The target was a YgiT-type zinc finger domain protein from Euryarchaeota, possibly a single domain of it, with the sequence: MKPDRCSFCKGKLVEGKTEFVAKVGEQIIAIKDVSAYVCENCGEAYYAPEISRKIDIVMKKFHEFKLLLHPVAAGELSFDEIVA

Its binding site spanned exposed strands, adjoining loops and a helix. The starting design was a 93-residue minibinder: SEREERLEAARRAGMVWGERVKADLGRPLRIVVTEVVEIPAEGEFYYVVNIRFYDPDDLTEPVLFVSTWARYRGGVAEPISAADAEPAREALR

Co-folded model of the target and the binder:
């Protein structure tokens, strides 16, 4: 479910790709090419539940790797490469 | 501390934003700010605020997930456009 228009600026929400930014420990992760409804005016991103589940899978894997590895600088990952 | 104050301001901005989205949806929802990510850039503090919305009767899976940019200025954090967050977006590259 999502609003009919962007709640920030009332712009049109269109299907697109966006970056999802999160933190794992002290590291910042940017997951690229995540499917979302994106406001064409301000860029606010609205994610459906099925996309949220995929994001959670990716974040869980990253948290598991973090427990096994030393901290590294912020990185980028492709959504399609990880969940495909 | 100043860091704790900034993070709390960003979390509060996320809750205010979440209430606006909830009002637009027009149904009972529970709002959870799941994450506030601070990104310093060009002498300012920017945030990505990740917000999940749940049916109050089913907290196992969100019905909506929203991610928004915010910026801390003058003791408060306010939502901003992705364009206005360009310094922070550039810093992530």
């Amino acid at each position: 479910m999502k609003p009919d228009r962007c709640s920030f600026c009332k712009g049109k929400l269109v299907e697109g790709k966006t970056e999802f930014v999160a933190k794992v420990g002290e590291q910042i992760i940017a997951i690229k090419d995540v499917s979302a409804y994106v406001c064409e005016n301000c860029g606010e991103a609205y994610y459906a539940p099925e996309i949220s589940r995929k994001i959670d899978i990716v974040m869980k894997k990253f948290h598991e790797f973090k427990l096994l590895l030393h901290p590294v600088a912020a990185g980028e990952l492709s959504f399609d490469e990880i969940v495909a | 501390s100043e860091r704790e104050e900034r993070l709390e301001a960003a979390r509060r901005a996320g809750m205010v934003w979440g209430e606006r989205v909830k009002a637009d949806l027009g149904r009972p929802l529970r709002i959870v700010v799941t994450e506030v990510v601070e990104i310093p850039a060009e002498g300012e503090f920017y945030y990505v605020v990740n917000i999940r919305f749940y049916d109050p009767d089913d907290l196992t899976e969100p019905v909506l997930f929203v991610s928004t940019w915010a910026r801390y200025r003058g003791g408060v954090a306010e939502p901003i456009s992705a364009a206005d967050a360009e310094p922070a977006r550039e810093a992530l590259r």

The binder's third strand paired with the target backbone at A45 and Y47, while its first helix lay against the target's N-terminal loop. All structures and binding outcomes were computed predictions, not measurements. Each round edited the working design, the best found up to that point.

In round 1, R52K was predicted to raise binding. Lysine on the binder's second strand kept arginine's salt bridge to target D56, while binder E61 lost its packing against target R53. These contacts did not explain the gain. The edit was carried forward.

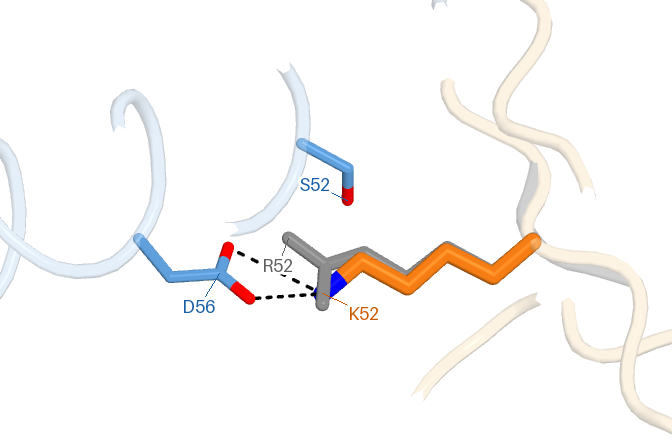
R52K beside target S52 and D56, with the old side chain gray, the new one orange and target residues blue. Here and below, any dashes link polar atoms that lie close in one sampled model; a bond that most other predictions lack is treated as absent in the text.

Under E35D, in round 2, modelled affinity did not move. The shorter acid on the first strand lost contact with target A22 but still hydrogen-bonded to the target K23 backbone, suggesting that the packing was dispensable. E35 stayed.

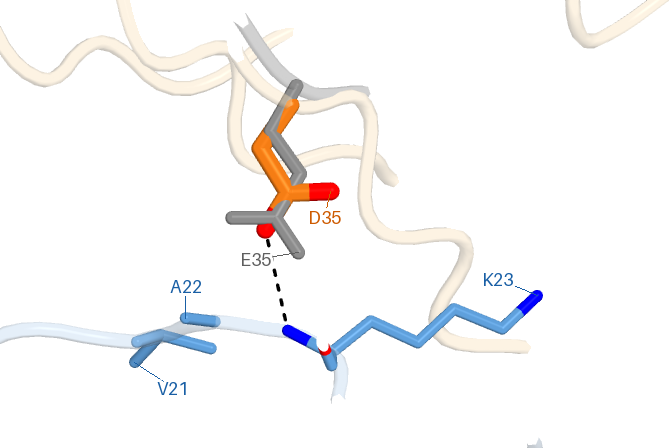
E35D with target V21, A22 and K23.

The E35Y variant of round 3, set against the working design, was a weaker predicted binder and was dropped. Tyrosine only grazed target F20 and A22. The hydrogen bond to target K23 disappeared, as did one from binder N50 to the target V21 backbone, plausibly leaving that strand's polar groups unsatisfied.

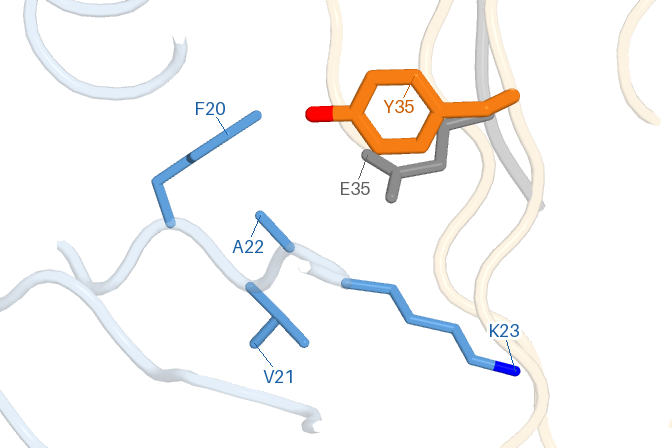
E35Y with target F20, V21, A22 and K23.

In round 4, the model suggested that W17Y, D24F and E61I left affinity far lower than before. On the first helix, Y17 hydrogen-bonded to target Y46 instead of E44, and F24 replaced polar bonds to target S7 and K10 with packing. Loop residue I61 could not keep the salt bridge to target R53, and contacts with target K2 and P3 also lapsed. Lost polar pairing was a likely cause, though no edit was isolated. None was kept.

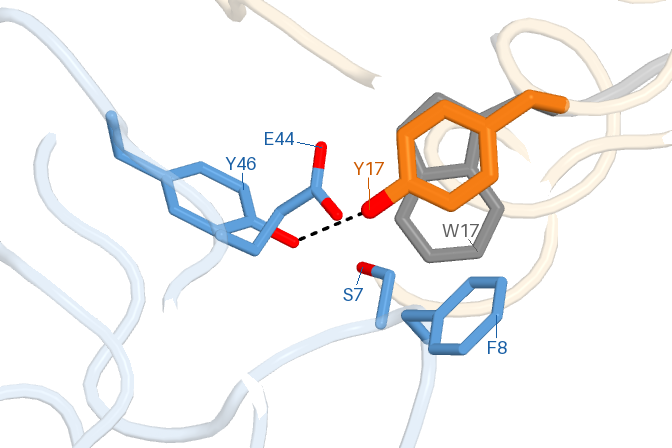
W17Y with target S7, F8, E44 and Y46.

The complex bearing E2A, E5A and F65Q, in round 5, was predicted to be tighter than that of the working design. Neither first-helix position touched the target steadily. On the third strand, glutamine gave up phenylalanine's contacts with target F20 and I55, kept the backbone pairing with Y47 and added a hydrogen bond to S52. That bond may have helped, but so might removing two negative charges. All three edits were carried forward.

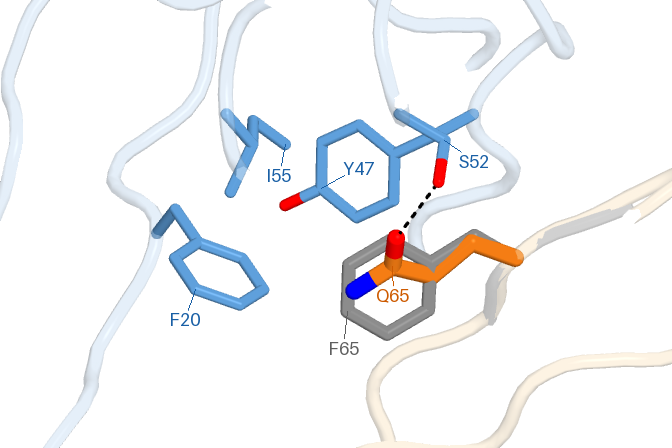
F65Q with target F20, Y47, S52 and I55.

With W17M, in round 6, the binder was expected to hold the target more avidly. Methionine still lay against target S7 and F8 but lost tryptophan's packing and hydrogen bond with E44. A flexible nonpolar chain may have fitted this loop better than a bulky ring. M17 joined the working design.

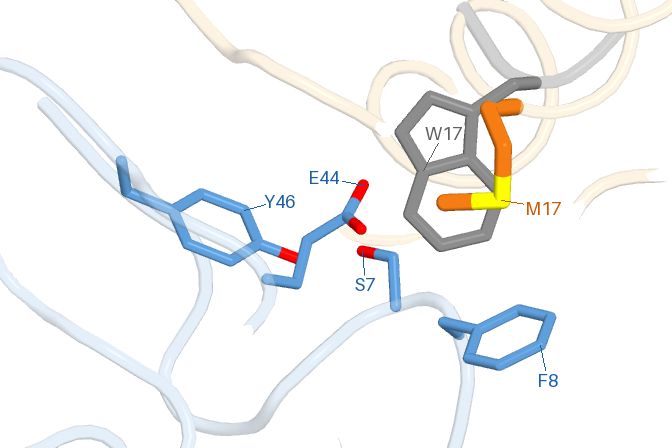
W17M with target S7, F8, E44 and Y46.

In round 7, S81P kept predicted binding steady. Proline in this binder loop retained serine's contact with target C42 and also reached F8, apparently adding too little to matter. Serine stayed.

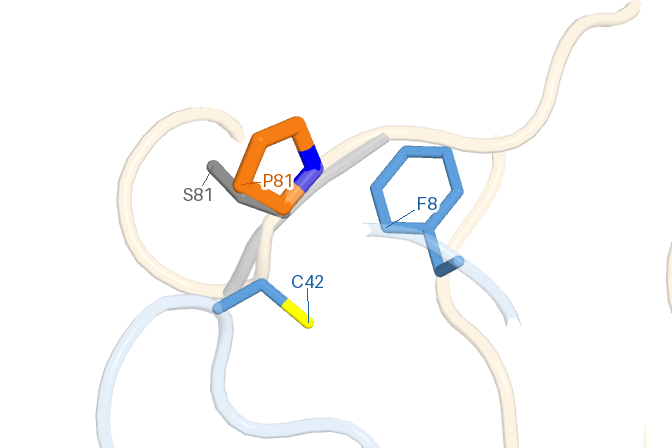
S81P with target F8 and C42.

Under S67E, in round 8, computed affinity moved downward. Glutamate preserved the third strand's pairing with target A45 and reached target F20 and V21. It hydrogen-bonded to the backbone of that valine while binder N50 lost its own bond there, and packing against target K2 fell away. The acid may have crowded an already satisfied site, and it was not kept.

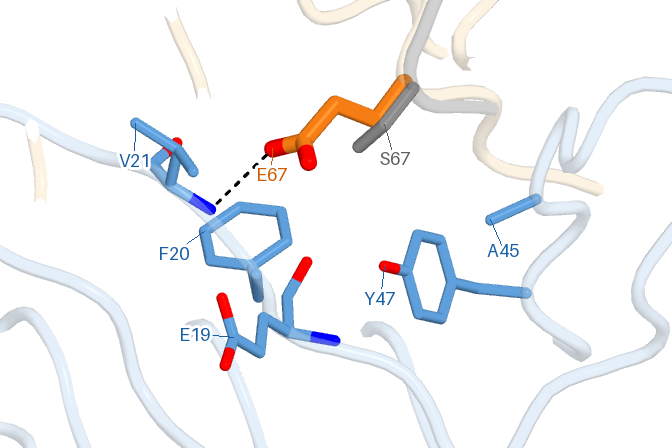
S67E with target E19, F20, V21, A45 and Y47.

The P79I variant of round 9 was modelled as equivalent to the working design. Both residues rested against target F8 from the fourth strand, so one nonpolar contact simply replaced another. Proline remained.

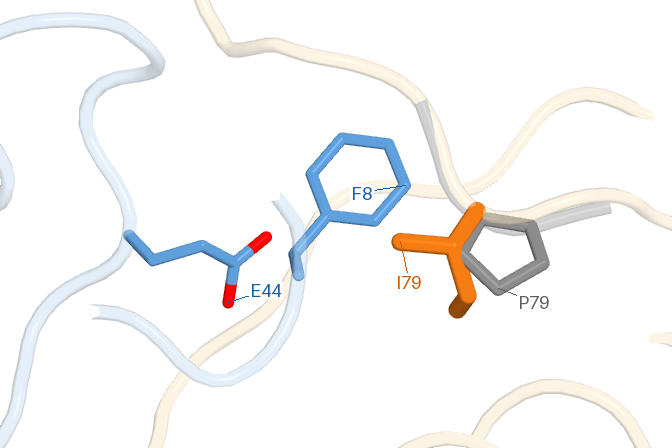
P79I with target F8 and E44.

In round 10, the model suggested that L92R left affinity where it was. Arginine on the second helix kept leucine's contacts with target V21 and I28, reached A30 and formed a salt bridge with E19. The cost of desolvating the charges may have offset these additions. Leucine was retained.

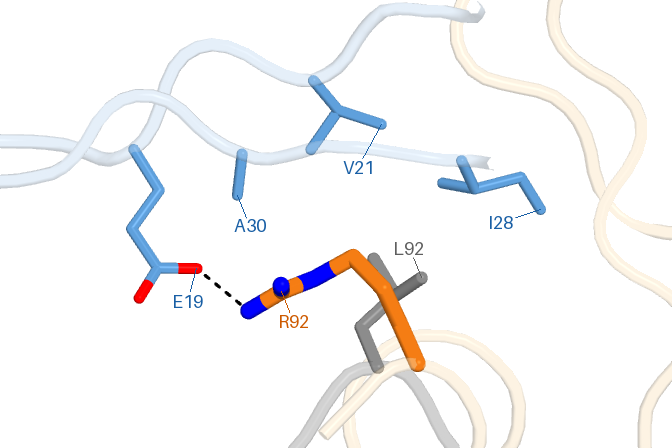
L92R with target E19, V21, I28 and A30.

The complex bearing S67D, in round 11, was predicted to be looser. Aspartate kept the pairing with target A45, touched F20 and hydrogen-bonded to Y47, but binder E35 and N50 both lost their bonds to the target backbone. Together with S67E, this suggested that a carboxylate here disturbed neighbouring hydrogen bonds. Serine stayed.

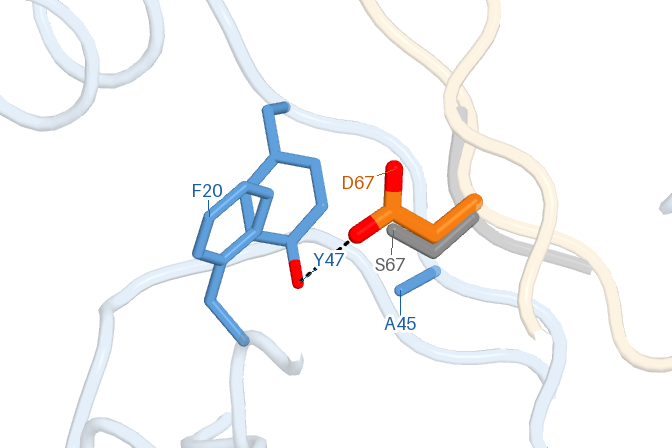
S67D with target F20, A45 and Y47.

With V48W, L64V and V66K, in round 12, the binder was expected to bind less avidly. On the second strand, W48 added target F20 to its contact with target V21. On the third, V64 traded target Y46 for M1, and K66 formed a salt bridge with target E44. Binder E35 and V37 lost contact with target A22, perhaps displaced by the larger ring, but the effects could not be separated. The set was discarded.

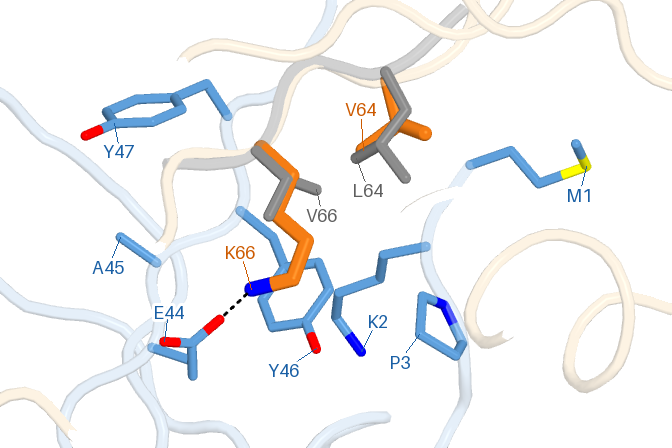
L64V and V66K with target M1 to P3 and E44 to Y47.

In round 13, I39W, V63Y and Q65V sharply lowered predicted binding. First-strand W39 settled against target V21 and I28, and third-strand Y63 against target M1, where contact had been faint. V65 lost glutamine's packing and hydrogen bond with target S52. As in round 4, binder L25 and L64 lost contacts in the target's N-terminal loop. Either loss could have contributed, and none of the edits was kept.

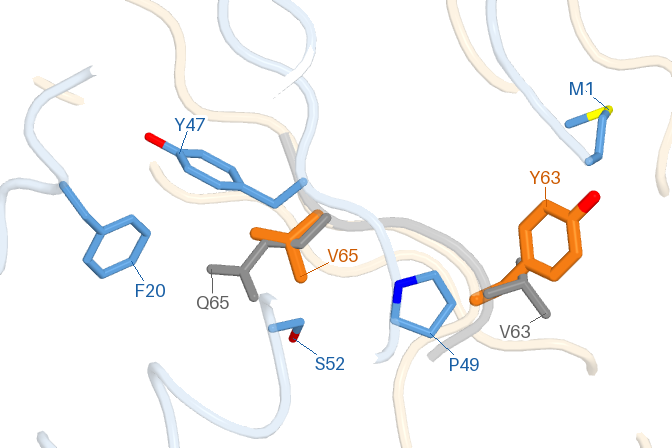
Q65V and V63Y with target M1, F20, Y47, P49 and S52.

Under L64F, Q65V and L92V, in round 14, modelled affinity moved downward. F64 left target Y46 for M1 and P3 while keeping K2, V65 again lacked the bond to target S52, and the shorter V92 held target I28 but not V21. Both sets containing Q65V fared poorly, which was consistent with a role for glutamine without proving it. The working design was unchanged.

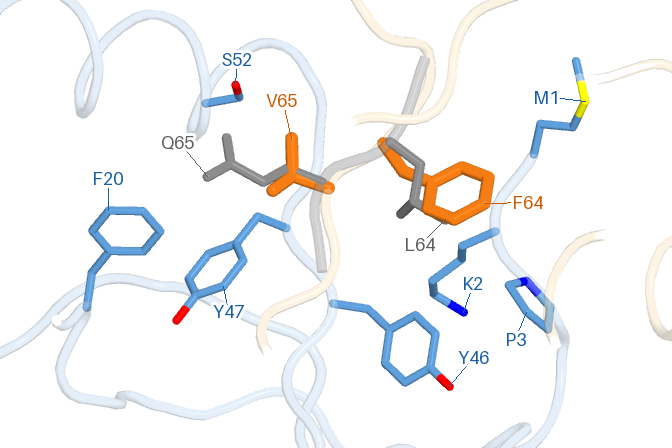
L64F and Q65V with target M1 to P3, F20, Y46, Y47 and S52.

The R20S variant of round 15 matched the working design in predicted binding. Arginine on the first helix had only brushed target S7 and F8, whereas serine hydrogen-bonded to the S7 backbone, perhaps merely replacing a bond to water. It was not adopted.

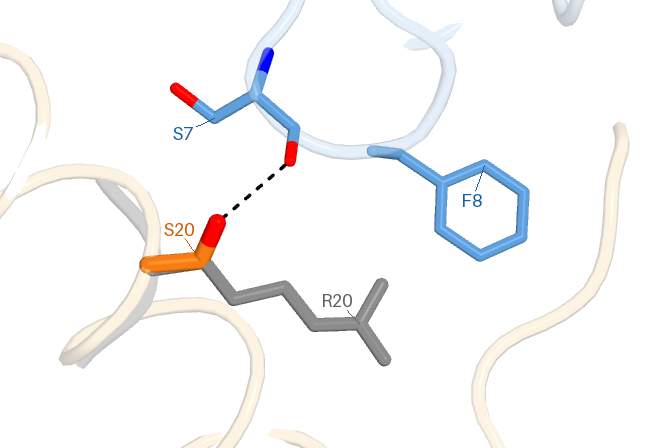
R20S with target S7 and F8.

In round 16, the model suggested that E38H left affinity unchanged. Both side chains on the first strand only skimmed target I28, as expected of a peripheral position, and small packing shifts elsewhere had no net effect. Glutamate remained.

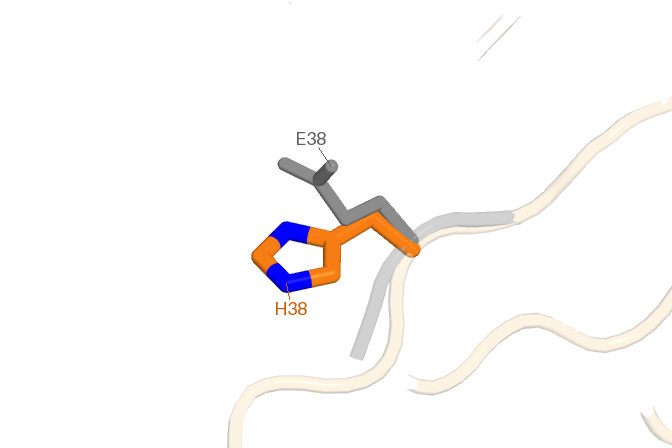
E38H, with no target residue near enough to be drawn.

The complex bearing A82D, in round 17, was predicted to be no different in strength. This loop position bonded to target C42 through its backbone with either side chain, and aspartate's added contacts with target C42 and G43 brought no evident benefit. Alanine stayed.

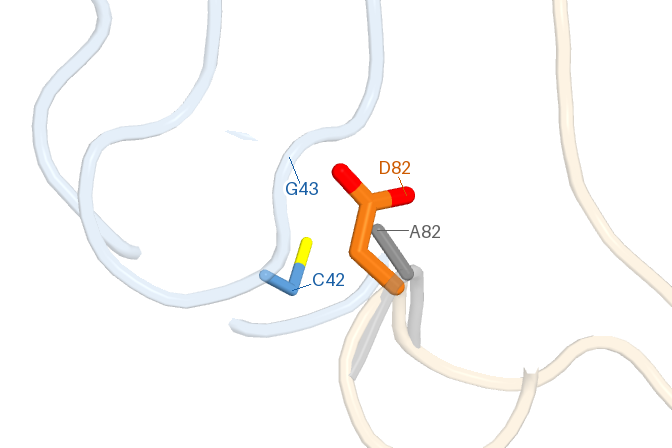
A82D with target C42 and G43.

The best design overall came from round 6 and carried E2A, E5A, W17M, R52K and F65Q. It was predicted to bind far better than the start, through a confidently modelled interface, and had the sequence: SAREARLEAARRAGMVMGERVKADLGRPLRIVVTEVVEIPAEGEFYYVVNIKFYDPDDLTEPVLQVSTWARYRGGVAEPISAADAEPAREALR

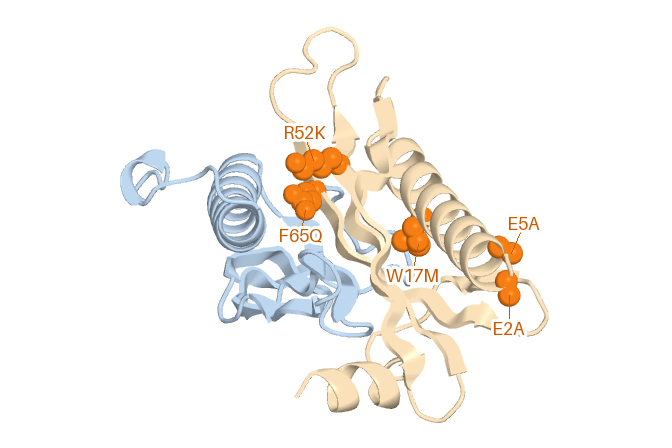
The final complex, with the target pale blue, the binder pale orange and side chains that differ from the start as orange spheres.

The predictions favored a binder paired through its backbone at positions 65, 67 and 82 with target Y47, A45 and C42. Around this frame they favored moderately sized nonpolar side chains: M17 against target S7 and F8, L25 and L64 against the target's N-terminus, L64 and V66 against target Y46, and V37, V48 and L92 over the patch around target V21 and I28. The preferred polar partners were K52 and E61 for target D56 and R53, D24 for target S7, and Q65 for target S52, although the evidence for positions 24, 61 and 65 came only from combined edits.

The predictions also favored serine over either acid at 67 and an acid over tyrosine at 35, choices that preserved the bond from binder N50 to the target V21 backbone. They disfavored combinations that added aromatic bulk while giving up polar bonds or established packing. Extra contacts from positions 20, 81, 82 and 92 brought no predicted gain.